# Reading an antibody interface with an archaeal ASCH domain protein

The target, an ASCH domain-containing protein from a Thermoproteota archaeon: MGRRKSLRFDKRYVDSILRGEKVTTIRRTTRLKPGDVVNLVAGGEVFGEALVKDVKRVSLSGLTDEEARRDGFESKEGLVKALKRYYGRKVLEEDQLWMIEFQLLGSGDERVEGEEG

The starting antibody Fv: VH: DVQLQESGPSLVKPSQTLSLTCSVTGDSKNGNYVSWIRKFPGNRLEYMGFVIGNGISYYNPSLKSRISITRDTSKNQYYLDLNSVTTEDTATYYCANSYFDYWGQGTLVTVSA VL: DIVLTQSPATLSVTPGNSVSLSCRASQSVGRNLHWYQQKSHESPRLLIKYASTLESGIPSRFSGSGSGTDFTLSINSVETEDFGMYFCQQNIRIVETFGGGTKLEIK

Co-folded model of the target and the binder:
């Protein structure tokens, strides 16, 4: 049983994640795979747990307003602006980013797990 | 397009194990797991659990001691085993993909002496 | 568990009129609320995903609205093919749950 992986977020996203308004995150690189269980971390503190549901390649030019809303932004323009702030202007040249879709696990003892036999 | 089809017995005796197979065919661009859902007489739907493409399963806690959901990637088949059934397990059983936009046709399983 | 309460249980409507179906969650699900139609002897059919996004191939007379705990499915100018059961479903967190359904029937 290895150490649980983490997804780190700016504190500004904690509430939107917990409300289910942000169900994806876009990263330049990732080691996460569908089925991973991760700690959700902000400011060095765990604020939740999630199941990684999907990991797919995306490009900035291919993002849609609907994908931006699932990432917690009102529009593609807002999402792109946030990505530039976080990763710098070079992100504009990236045609292969990773969209990670995650689903919250229940609080406390409500977790549903399968065990490999 | 993705197609799912459930198969297995239509009649199971109490205390036995209900075993069903979901066969998946077609192009699944974003499907990474299969879920099992059942519909009781009276139209109540219950989410049973799922198995992810890497073989890890998650179950509804109400079924945890009795349920097993597994897969065979070489055959693109997914399996439901529900142990120690009673007449209250009589339902139509469905499998569905990760986004619930593709469902099998459903199979009615009756649990009766 | 997050309980989804659908109302009314049965809704009678004359074709051509418009209807609204309600789904209320016991706690916030954000926009993680999806609507399905199920006709007799058929599998459920996804209509609306993420509260308001119309699934490909679904007629534009269907629409969804709401966020948090209160959600509405609207059918503008009901057609005879629309009669059947309608279910809401949430997936904000594991375990996912369904509402008890609304039966839409001819008046």
């Amino acid at each position: 049983m290895g150490r649980r992986k983490s997804l780190r977020f700016d504190k500004r996203y904690v509430d939107s994640i917990l409300r289910g308004e942000k169900v994806t995150t876009i990263r330049r690189t990732t080691r996460l795979k569908p089925g991973d269980v991760v700690n959700l971390v902000a400011g060095g503190e765990v604020f939740g747990e999630a199941l990684v549901k999907d990991v797919k390649r995306v490009s900035l030019s291919g993002l849609t307003d609907e994908e931006a809303r699932r990432d917690g932004f009102e529009s593609k323009e807002g999402l792109v602006k946030a990505l530039k702030r976080y990763y710098g202007r070079k992100v504009l040249e990236e045609d292969q980013l990773w969209m990670i879709e995650f689903q919250l696990l229940g609080s406390g003892d409500e977790r549903v797990e399968g065990e490999e036999g | 397009d993705v197609q799912l089809q459930e198969s297995g017995p239509s009649l199971v005796k109490p205390s036995q194990t209900l075993s069903l197979t979901c066969s998946v065919t077609g192009d699944s661009k974003n499907g990474n797991y299969v879920s099992w859902i059942r519909k009781f007489p009276g139209n109540r739907l219950e989410y049973m659990g799922f198995v992810i493409g890497n073989g890890i399963s998650y179950y509804n806690p109400s079924l945890k001691s009795r349920i097993s959901i597994t897969r065979d990637t070489s055959k693109n088949q997914y399996y439901l085993d529900l142990n120690s059934v009673t007449t209250e397990d009589t339902a139509t059983y469905y499998c569905a993909n990760s986004y619930f936009d593709y469902w099998g046709q459903g199979t009615l399983v009756t649990v009766s002496a | 568990d997050i309980v989804l309460t659908q109302s009314p249980a049965t809704l009678s409507v004359t074709p051509g009129n418009s209807v609204s179906l309600s789904c209320r969650a016991s706690q916030s699900v954000g926009r993680n609320l999806h609507w399905y139609q199920q006709k007799s002897h058929e599998s459920p059919r996804l209509l609306i995903k993420y509260a308001s996004t119309l699934e490909s191939g679904i007629p534009s007379r269907f629409s969804g609205s709401g966020s948090g705990t209160d959600f509405t499915l609207s059918i503008n100018s009901v057609e005879t093919e629309d009669f059947g059961m309608y279910f809401c479903q949430q997936n904000i967190r594991i375990v996912e749950t369904f509402g008890g359904g609304t039966k839409l029937e001819i008046k």

The site centred on target strands carrying Leu51, Glu101, Gln103 and Leu104. It extended to Arg19 and Gly20, a helix bearing Glu66 and Arg70, and the acidic C-terminal tail. All structures and binding effects described here came from computer prediction, not from experiments.

We'll number sequentially along each chain. Binder residues carry VH or VL, and all others belong to the target. Each candidate was built on, and compared with, the current lead.

## 1. VL N32M and VL I94L

With VL N32M and VL I94L, the first candidate was predicted to bind worse than the start. In CDR-L1, VL Met32 lay against Gly20 and Val23 but could not supply asparagine's hydrogen bond to the Gly20 backbone. In CDR-L3, VL Leu94 kept its backbone bond to Leu104 but lost touch with Leu51. The pose also shifted, and either substitution could have been responsible.

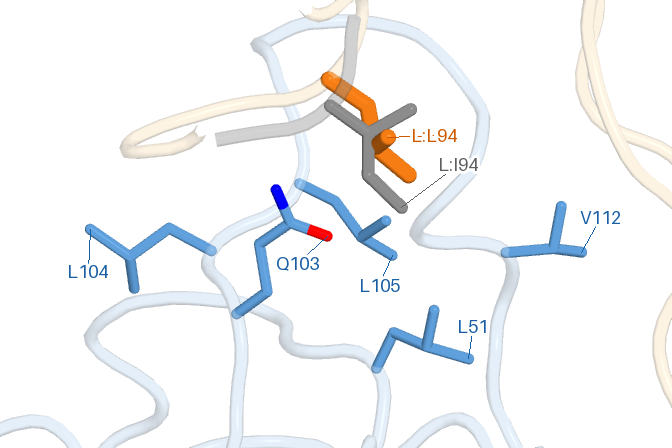
VL I94L beside Leu51, Gln103, Leu104 and Leu105, with the old side chain gray, the new one orange and target residues blue. These views use one predicted model apiece and draw its polar contacts as dashes; the description keeps to bonds found in a majority of the models.

## 2. VH Y99K

VH Y99K was predicted to be advantageous. At this CDR-H3 position, tyrosine had hydrogen-bonded to Glu101, whereas lysine formed a salt bridge with Asp54. The pose adjusted, and VL Tyr50 settled against Val23 and Glu101 while giving up its hydrogen bond to Arg70. Pairing a flexible positive side chain with a carboxylate probably drove the gain. This became the current lead.

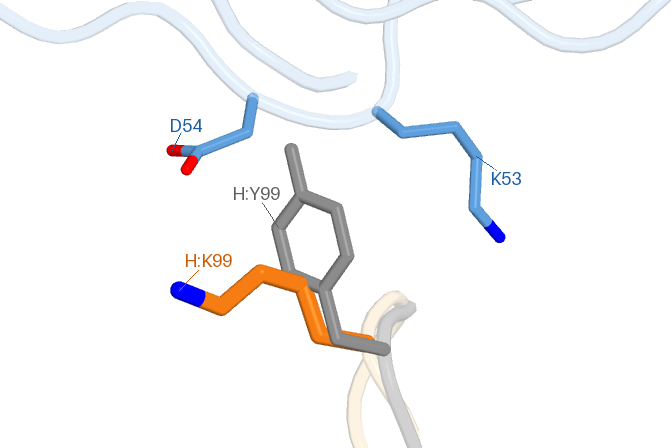
VH Y99K near Lys53 and Asp54, with the old binder overlaid on the new pose.

## 3. VH S57A

VH S57A was predicted to be tolerated, with no gain to displace the lead. Both serine and alanine hydrogen-bonded to Val112 backbone to backbone. Such a bond needs no hydroxyl, which likely explains the indifference at this CDR-H2 position.

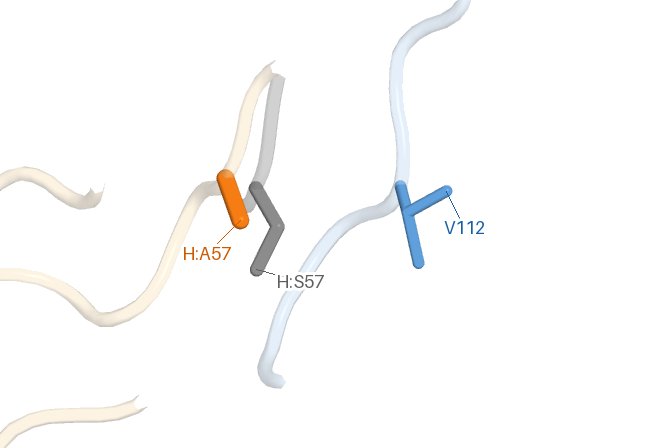
VH S57A next to Val112.

## 4. VL R31N and VL Y50R

Combining VL R31N with VL Y50R gave a candidate predicted to bind far worse. In CDR-L2, the ring of VL Tyr50 had rested on Val23, Arg70 and Glu101, and hydrogen-bonded to Glu101. Arginine traded all that for a salt bridge with Glu66. VL Arg31 had lain against Arg69 despite their like charges, while asparagine only grazed Gly20. Neither the new ion pair nor relief from repulsion apparently made up for the lost contacts.

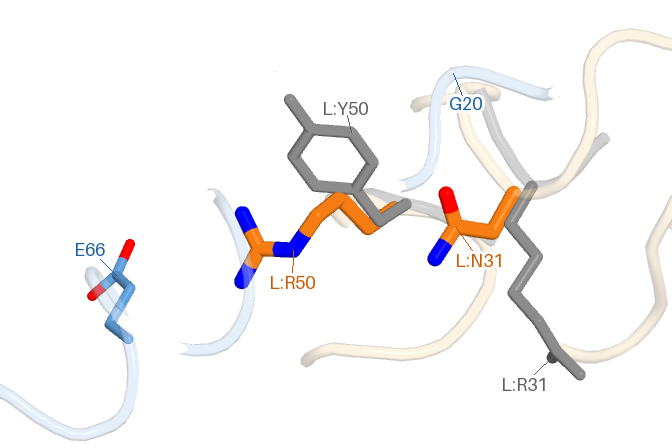
VL Y50R and VL R31N with Gly20 and Glu66, the old binder overlaid on the new pose.

## 5. VH Y33H and VL I94R

The pairing of VH Y33H and VL I94R was predicted to be severely damaging. In CDR-H1, VH His33 hydrogen-bonded to the backbone of Pro34 and Gly35 but lacked tyrosine's contact with Leu51. VL Arg94 reached Asp109 for a salt bridge, losing Leu51 and a backbone bond to Gly106. Placing a long, charged side chain beside Leu105 may have been costly, though neither change was tested alone.

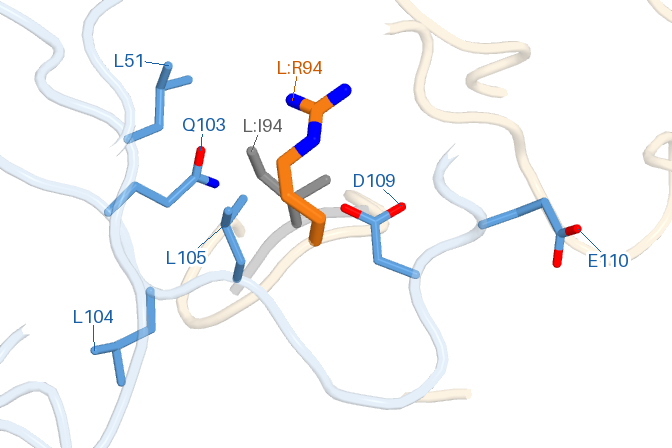
VL I94R among Leu51, Gln103, Leu104, Leu105 and Asp109.

## 6. VH F50Y and VL R31K

Predicted binding was also far worse with VH F50Y and VL R31K. VH Tyr50 sat on Leu51 just as phenylalanine had. VL Lys31 kept the positive charge but left Arg69 and scarcely reached Gly20. These small contact changes did not explain so large a drop, although this was the second heavy loss involving VL Arg31.

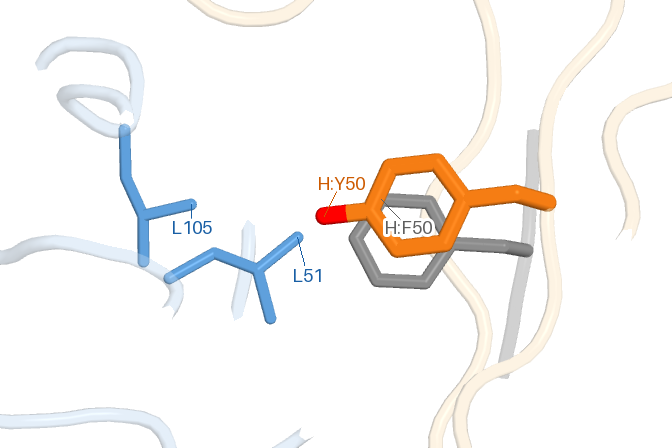
VH F50Y beside Leu51 and Leu105.

## 7. VH Y58N and VL I92V

VH Y58N together with VL I92V was predicted to be very damaging. VH Tyr58 had spread across Leu105, Glu110 and Arg111, whereas asparagine merely brushed Leu105. VL Val92 stayed on Gly20 and added a backbone bond to Leu104 as the pose moved. Losing the broad aromatic surface seemed the likelier cause.

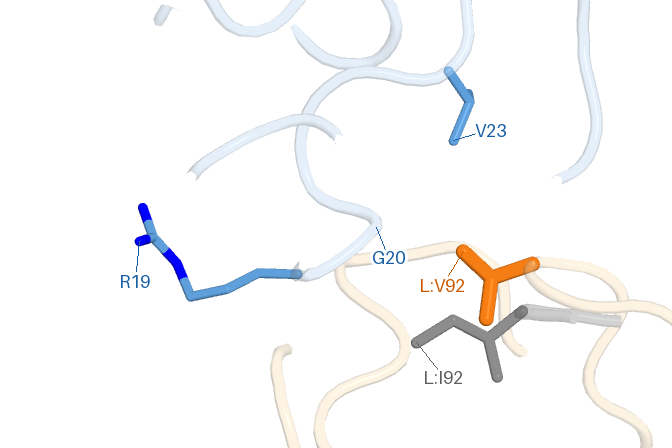
VL I92V near Arg19, Gly20 and Val23.

## 8. VH N30I and VH G55E

A candidate carrying VH N30I and VH G55E was predicted to bind about as well as the lead, which stayed. VH Asn30 had hardly met the target, and isoleucine made no lasting contact. VH Glu55 turned a glancing approach to the tail into a backbone bond with Gly114. In the shifted pose, VH Asn32 gained bonds to Lys53 and Asp54 while VH Tyr33 lost its packing, perhaps an even exchange.

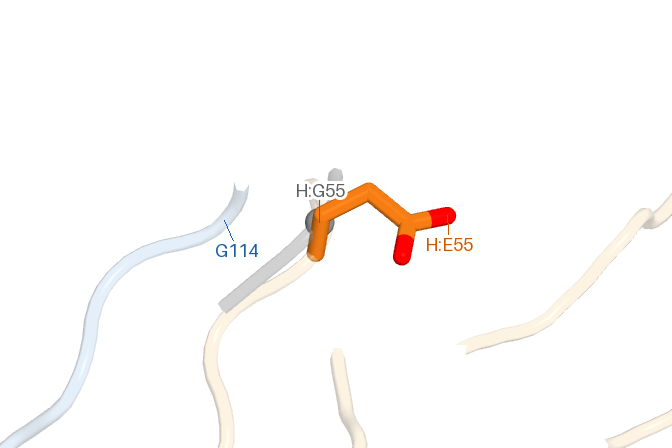
VH G55E by Gly114, with the old binder overlaid on the new pose.

## 9. VL N32T and VL I94S

VL N32T and VL I94S were predicted to be tolerated, and the lead was unchanged. VL Ser94 gave up isoleucine's packing and the Gly106 bond, retaining only the backbone bond to Leu104. VL Thr32 touched Gly20 without hydrogen-bonding to it. However, VL Gly30 and VL Arg31 made new bonds to the backbone from Arg19 to Glu21, which may have compensated.

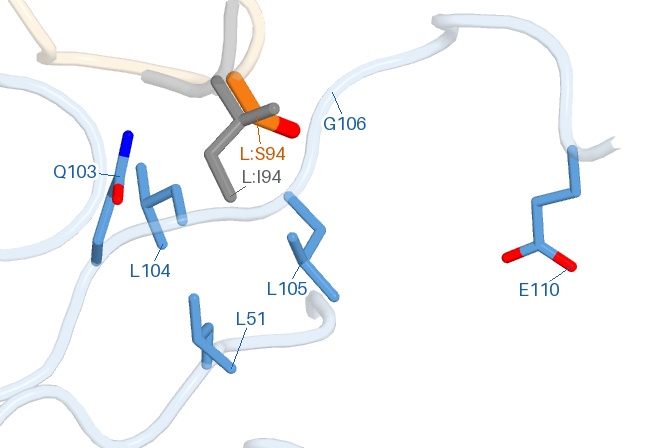
VL I94S with Leu51, Gln103, Leu104, Leu105 and Gly106.

## 10. VL I92W and VL V95A

Two CDR-L3 substitutions, VL I92W and VL V95A, were predicted to make binding far worse. VL Trp92 left isoleucine's place on Gly20, leaning on Arg19 and bonding to the Leu18 backbone. VL Ala95 lost valine's contact with Glu110. The indole may have been too bulky for that spot, but the two effects could not be separated.

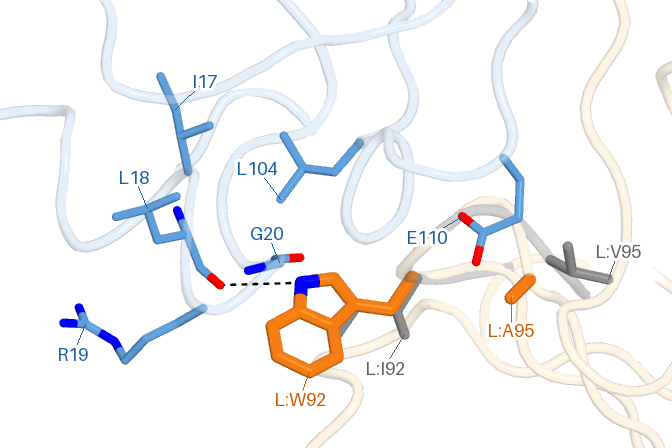
VL I92W and VL V95A with Leu18, Arg19, Gly20 and Glu110.

## 11. VH S98D and VL I94M

With VH S98D and VL I94M, the Fv was predicted to bind worse. VH Ser98 had bonded to Lys53 through the backbone. Aspartate made almost no contact with that lysine despite the opposite charge, and nearby Asp54 may have repelled it. VL Met94 lost Leu51 and the Gly106 bond. The pose shifted too, removing the packing of VH Lys99 on Asp54.

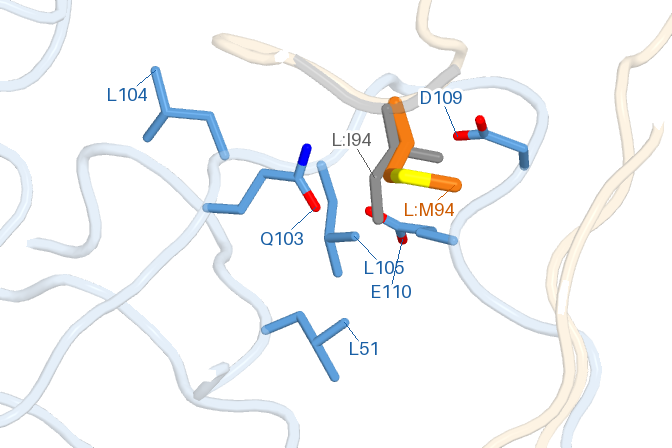
VL I94M among Leu51, Gln103, Leu104 and Leu105.

## 12. VH G53I and VL I94T

Predicted binding held level with VH G53I and VL I94T, so neither was adopted. VH Ile53 just skimmed Pro34, where glycine had made no stable contact. VL Thr94, branched like isoleucine, kept Gln103, Leu105 and the Leu104 bond, and hydrogen-bonded to Gly106 and Asp109. Every replacement at VL 94 had lost Leu51, so that loss could not distinguish the tolerated candidates from the damaged ones.

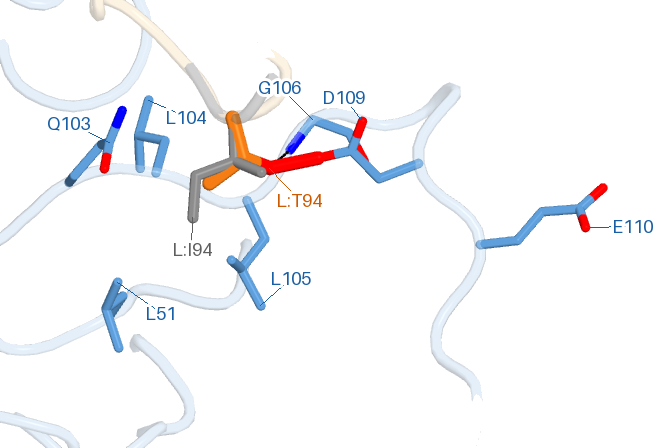
VL I94T with Gln103, Leu104, Leu105, Gly106 and Asp109.

## 13. VH F50Y and VH S57I

VH F50Y, now paired with VH S57I, was predicted to be tolerated, leaving the lead in place. VH Tyr50 had only faint contact with Leu51. VH Ile57 preserved the backbone bond to Val112 and added packing on Gly114. This pointed toward VL R31K as the trouble in candidate 6, although gains along the tail might have masked a cost here.

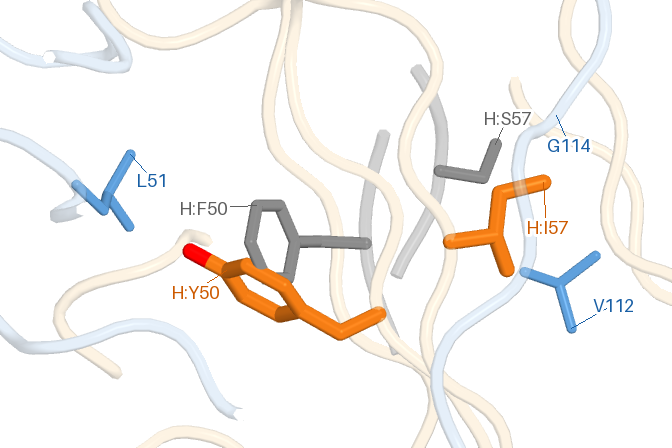
VH S57I and VH F50Y with Leu51, Val112 and Gly114.

## 14. VH Y33V and VH S98N

The candidate with VH Y33V and VH S98N was predicted to bind better. VH Asn98 retained serine's backbone bond to Lys53, added packing and another hydrogen bond there, and bonded to the Val52 backbone. The smaller VH Val33 kept Gly35 but released Leu51, and the pose shifted to put VH Ile52 on Val37. A neutral amide plausibly suited this strand, though the credit belonged to the pair. Both entered the current lead.

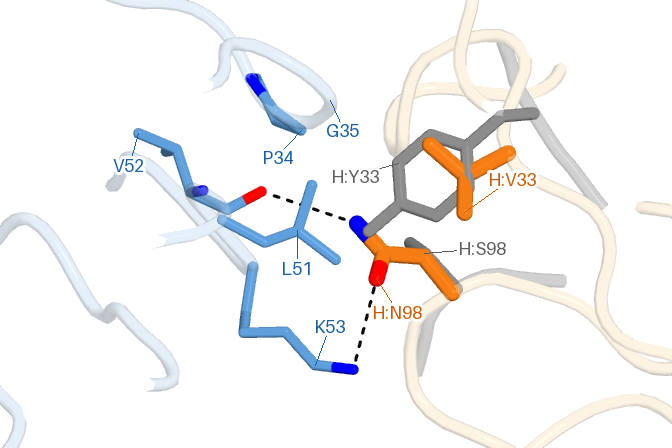
VH S98N and VH Y33V with Gly35, Leu51, Val52 and Lys53.

## 15. VH I56R and VL G30A

Adding VH I56R and VL G30A was predicted to be advantageous. Neither original residue had held a steady contact. VH Arg56 formed a salt bridge with Glu110 and lay against Val112, despite approaching the like-charged Arg4. Alongside it, VH Ser57 and VH Tyr59 gained backbone bonds to Arg111 and Asp109, suggesting that the tail had aligned with CDR-H2. VL Ala30 fitted against Gly20 and Glu21. Both substitutions were carried forward.

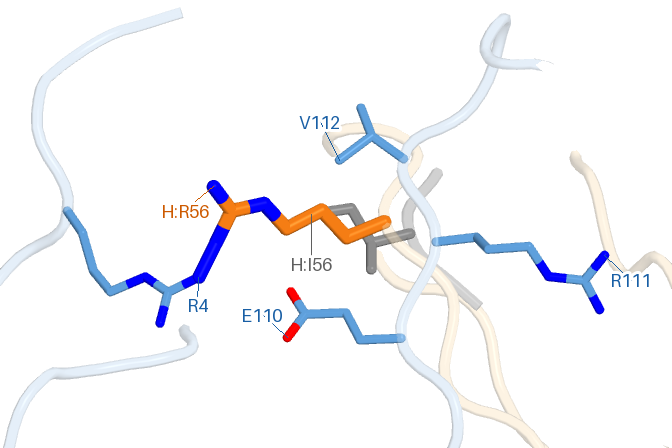
VH I56R among Arg4, Glu110, Arg111 and Val112.

## 16. VL Y50H

VL Y50H was predicted to be tolerated, but it did not replace the lead. Histidine stayed on Arg70 while losing tyrosine's contacts with Val23 and Glu101, so those appeared dispensable. A ring against Arg70, missing in candidate 4, may have been what counted.

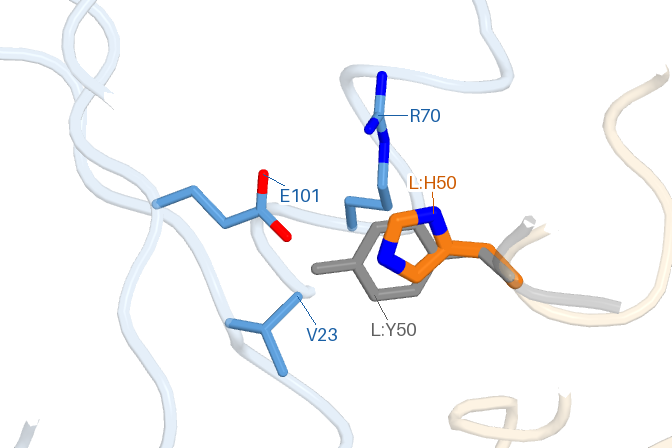
VL Y50H with Val23, Arg70 and Glu101.

## 17. VH R56S and VH N98V

With VH R56S and VH N98V, predicted binding was about the same, and the lead stood. VH Ser56 lost arginine's contacts, and the neighbouring backbone bonds to Asp109 and Arg111 disappeared as the pose moved. VH Val98 exchanged asparagine's hydrogen bonds for packing on Leu51 and Lys53. That packing may have offset the losses, but the contacts did not fully explain the result.

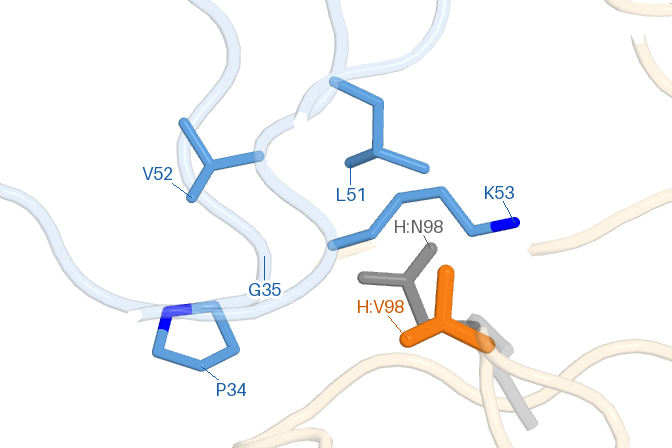
VH N98V with Leu51, Val52 and Lys53.

## The resulting design and the target's preferences

The best design overall was candidate 15: VH: DVQLQESGPSLVKPSQTLSLTCSVTGDSKNGNVVSWIRKFPGNRLEYMGFVIGNGRSYYNPSLKSRISITRDTSKNQYYLDLNSVTTEDTATYYCANNKFDYWGQGTLVTVSA VL: DIVLTQSPATLSVTPGNSVSLSCRASQSVARNLHWYQQKSHESPRLLIKYASTLESGIPSRFSGSGSGTDFTLSINSVETEDFGMYFCQQNIRIVETFGGGTKLEIK

It carried VH Y33V, VH I56R, VH S98N, VH Y99K and VL G30A. It was predicted to bind far better than the start, with a confidently modelled interface.

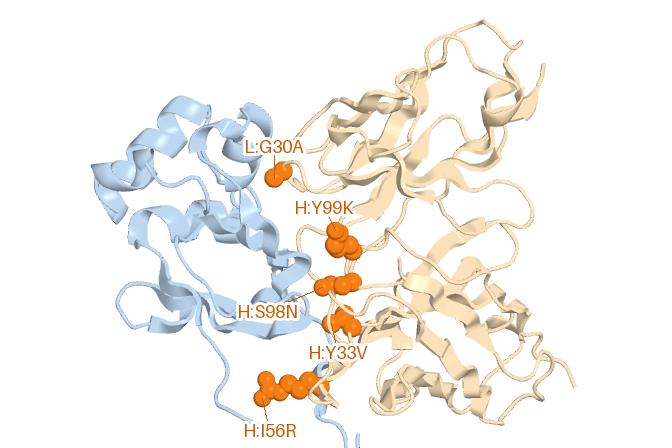
The final complex, with the target pale blue, the binder pale orange and side chains differing from the start as orange spheres.

So what did the predictions favor? The clearest preference was lysine at VH 99, facing Asp54, the only gain traced to a single substitution. Beside it, VH 98 did well with a neutral residue against Lys53, either asparagine or valine, and the gain with asparagine came alongside a compact valine at VH 33.

Along the tail, the predictions favored backbone pairing with CDR-H2 and a tyrosine at VH 58. VH 57 accepted varied side chains, and arginine at VH 56 suited Glu110 but appeared replaceable.

In the light chain, they favored alanine at VL 30 against Gly20, the original arginine at VL 31, a ring at VL 50 against Arg70, and isoleucine at VL 92. VL 94 held its backbone bond to Leu104 throughout and fared best as isoleucine, threonine or serine.

The changes to avoid were each seen only in pairs, so these warnings are provisional. They included leucine, methionine or arginine at VL 94, tryptophan at VL 92, aspartate at VH 98, replacing VL Arg31, and removing the ring at VH 58 or VL 50. A new salt bridge was no guarantee of better predicted binding when it came at the expense of existing packing.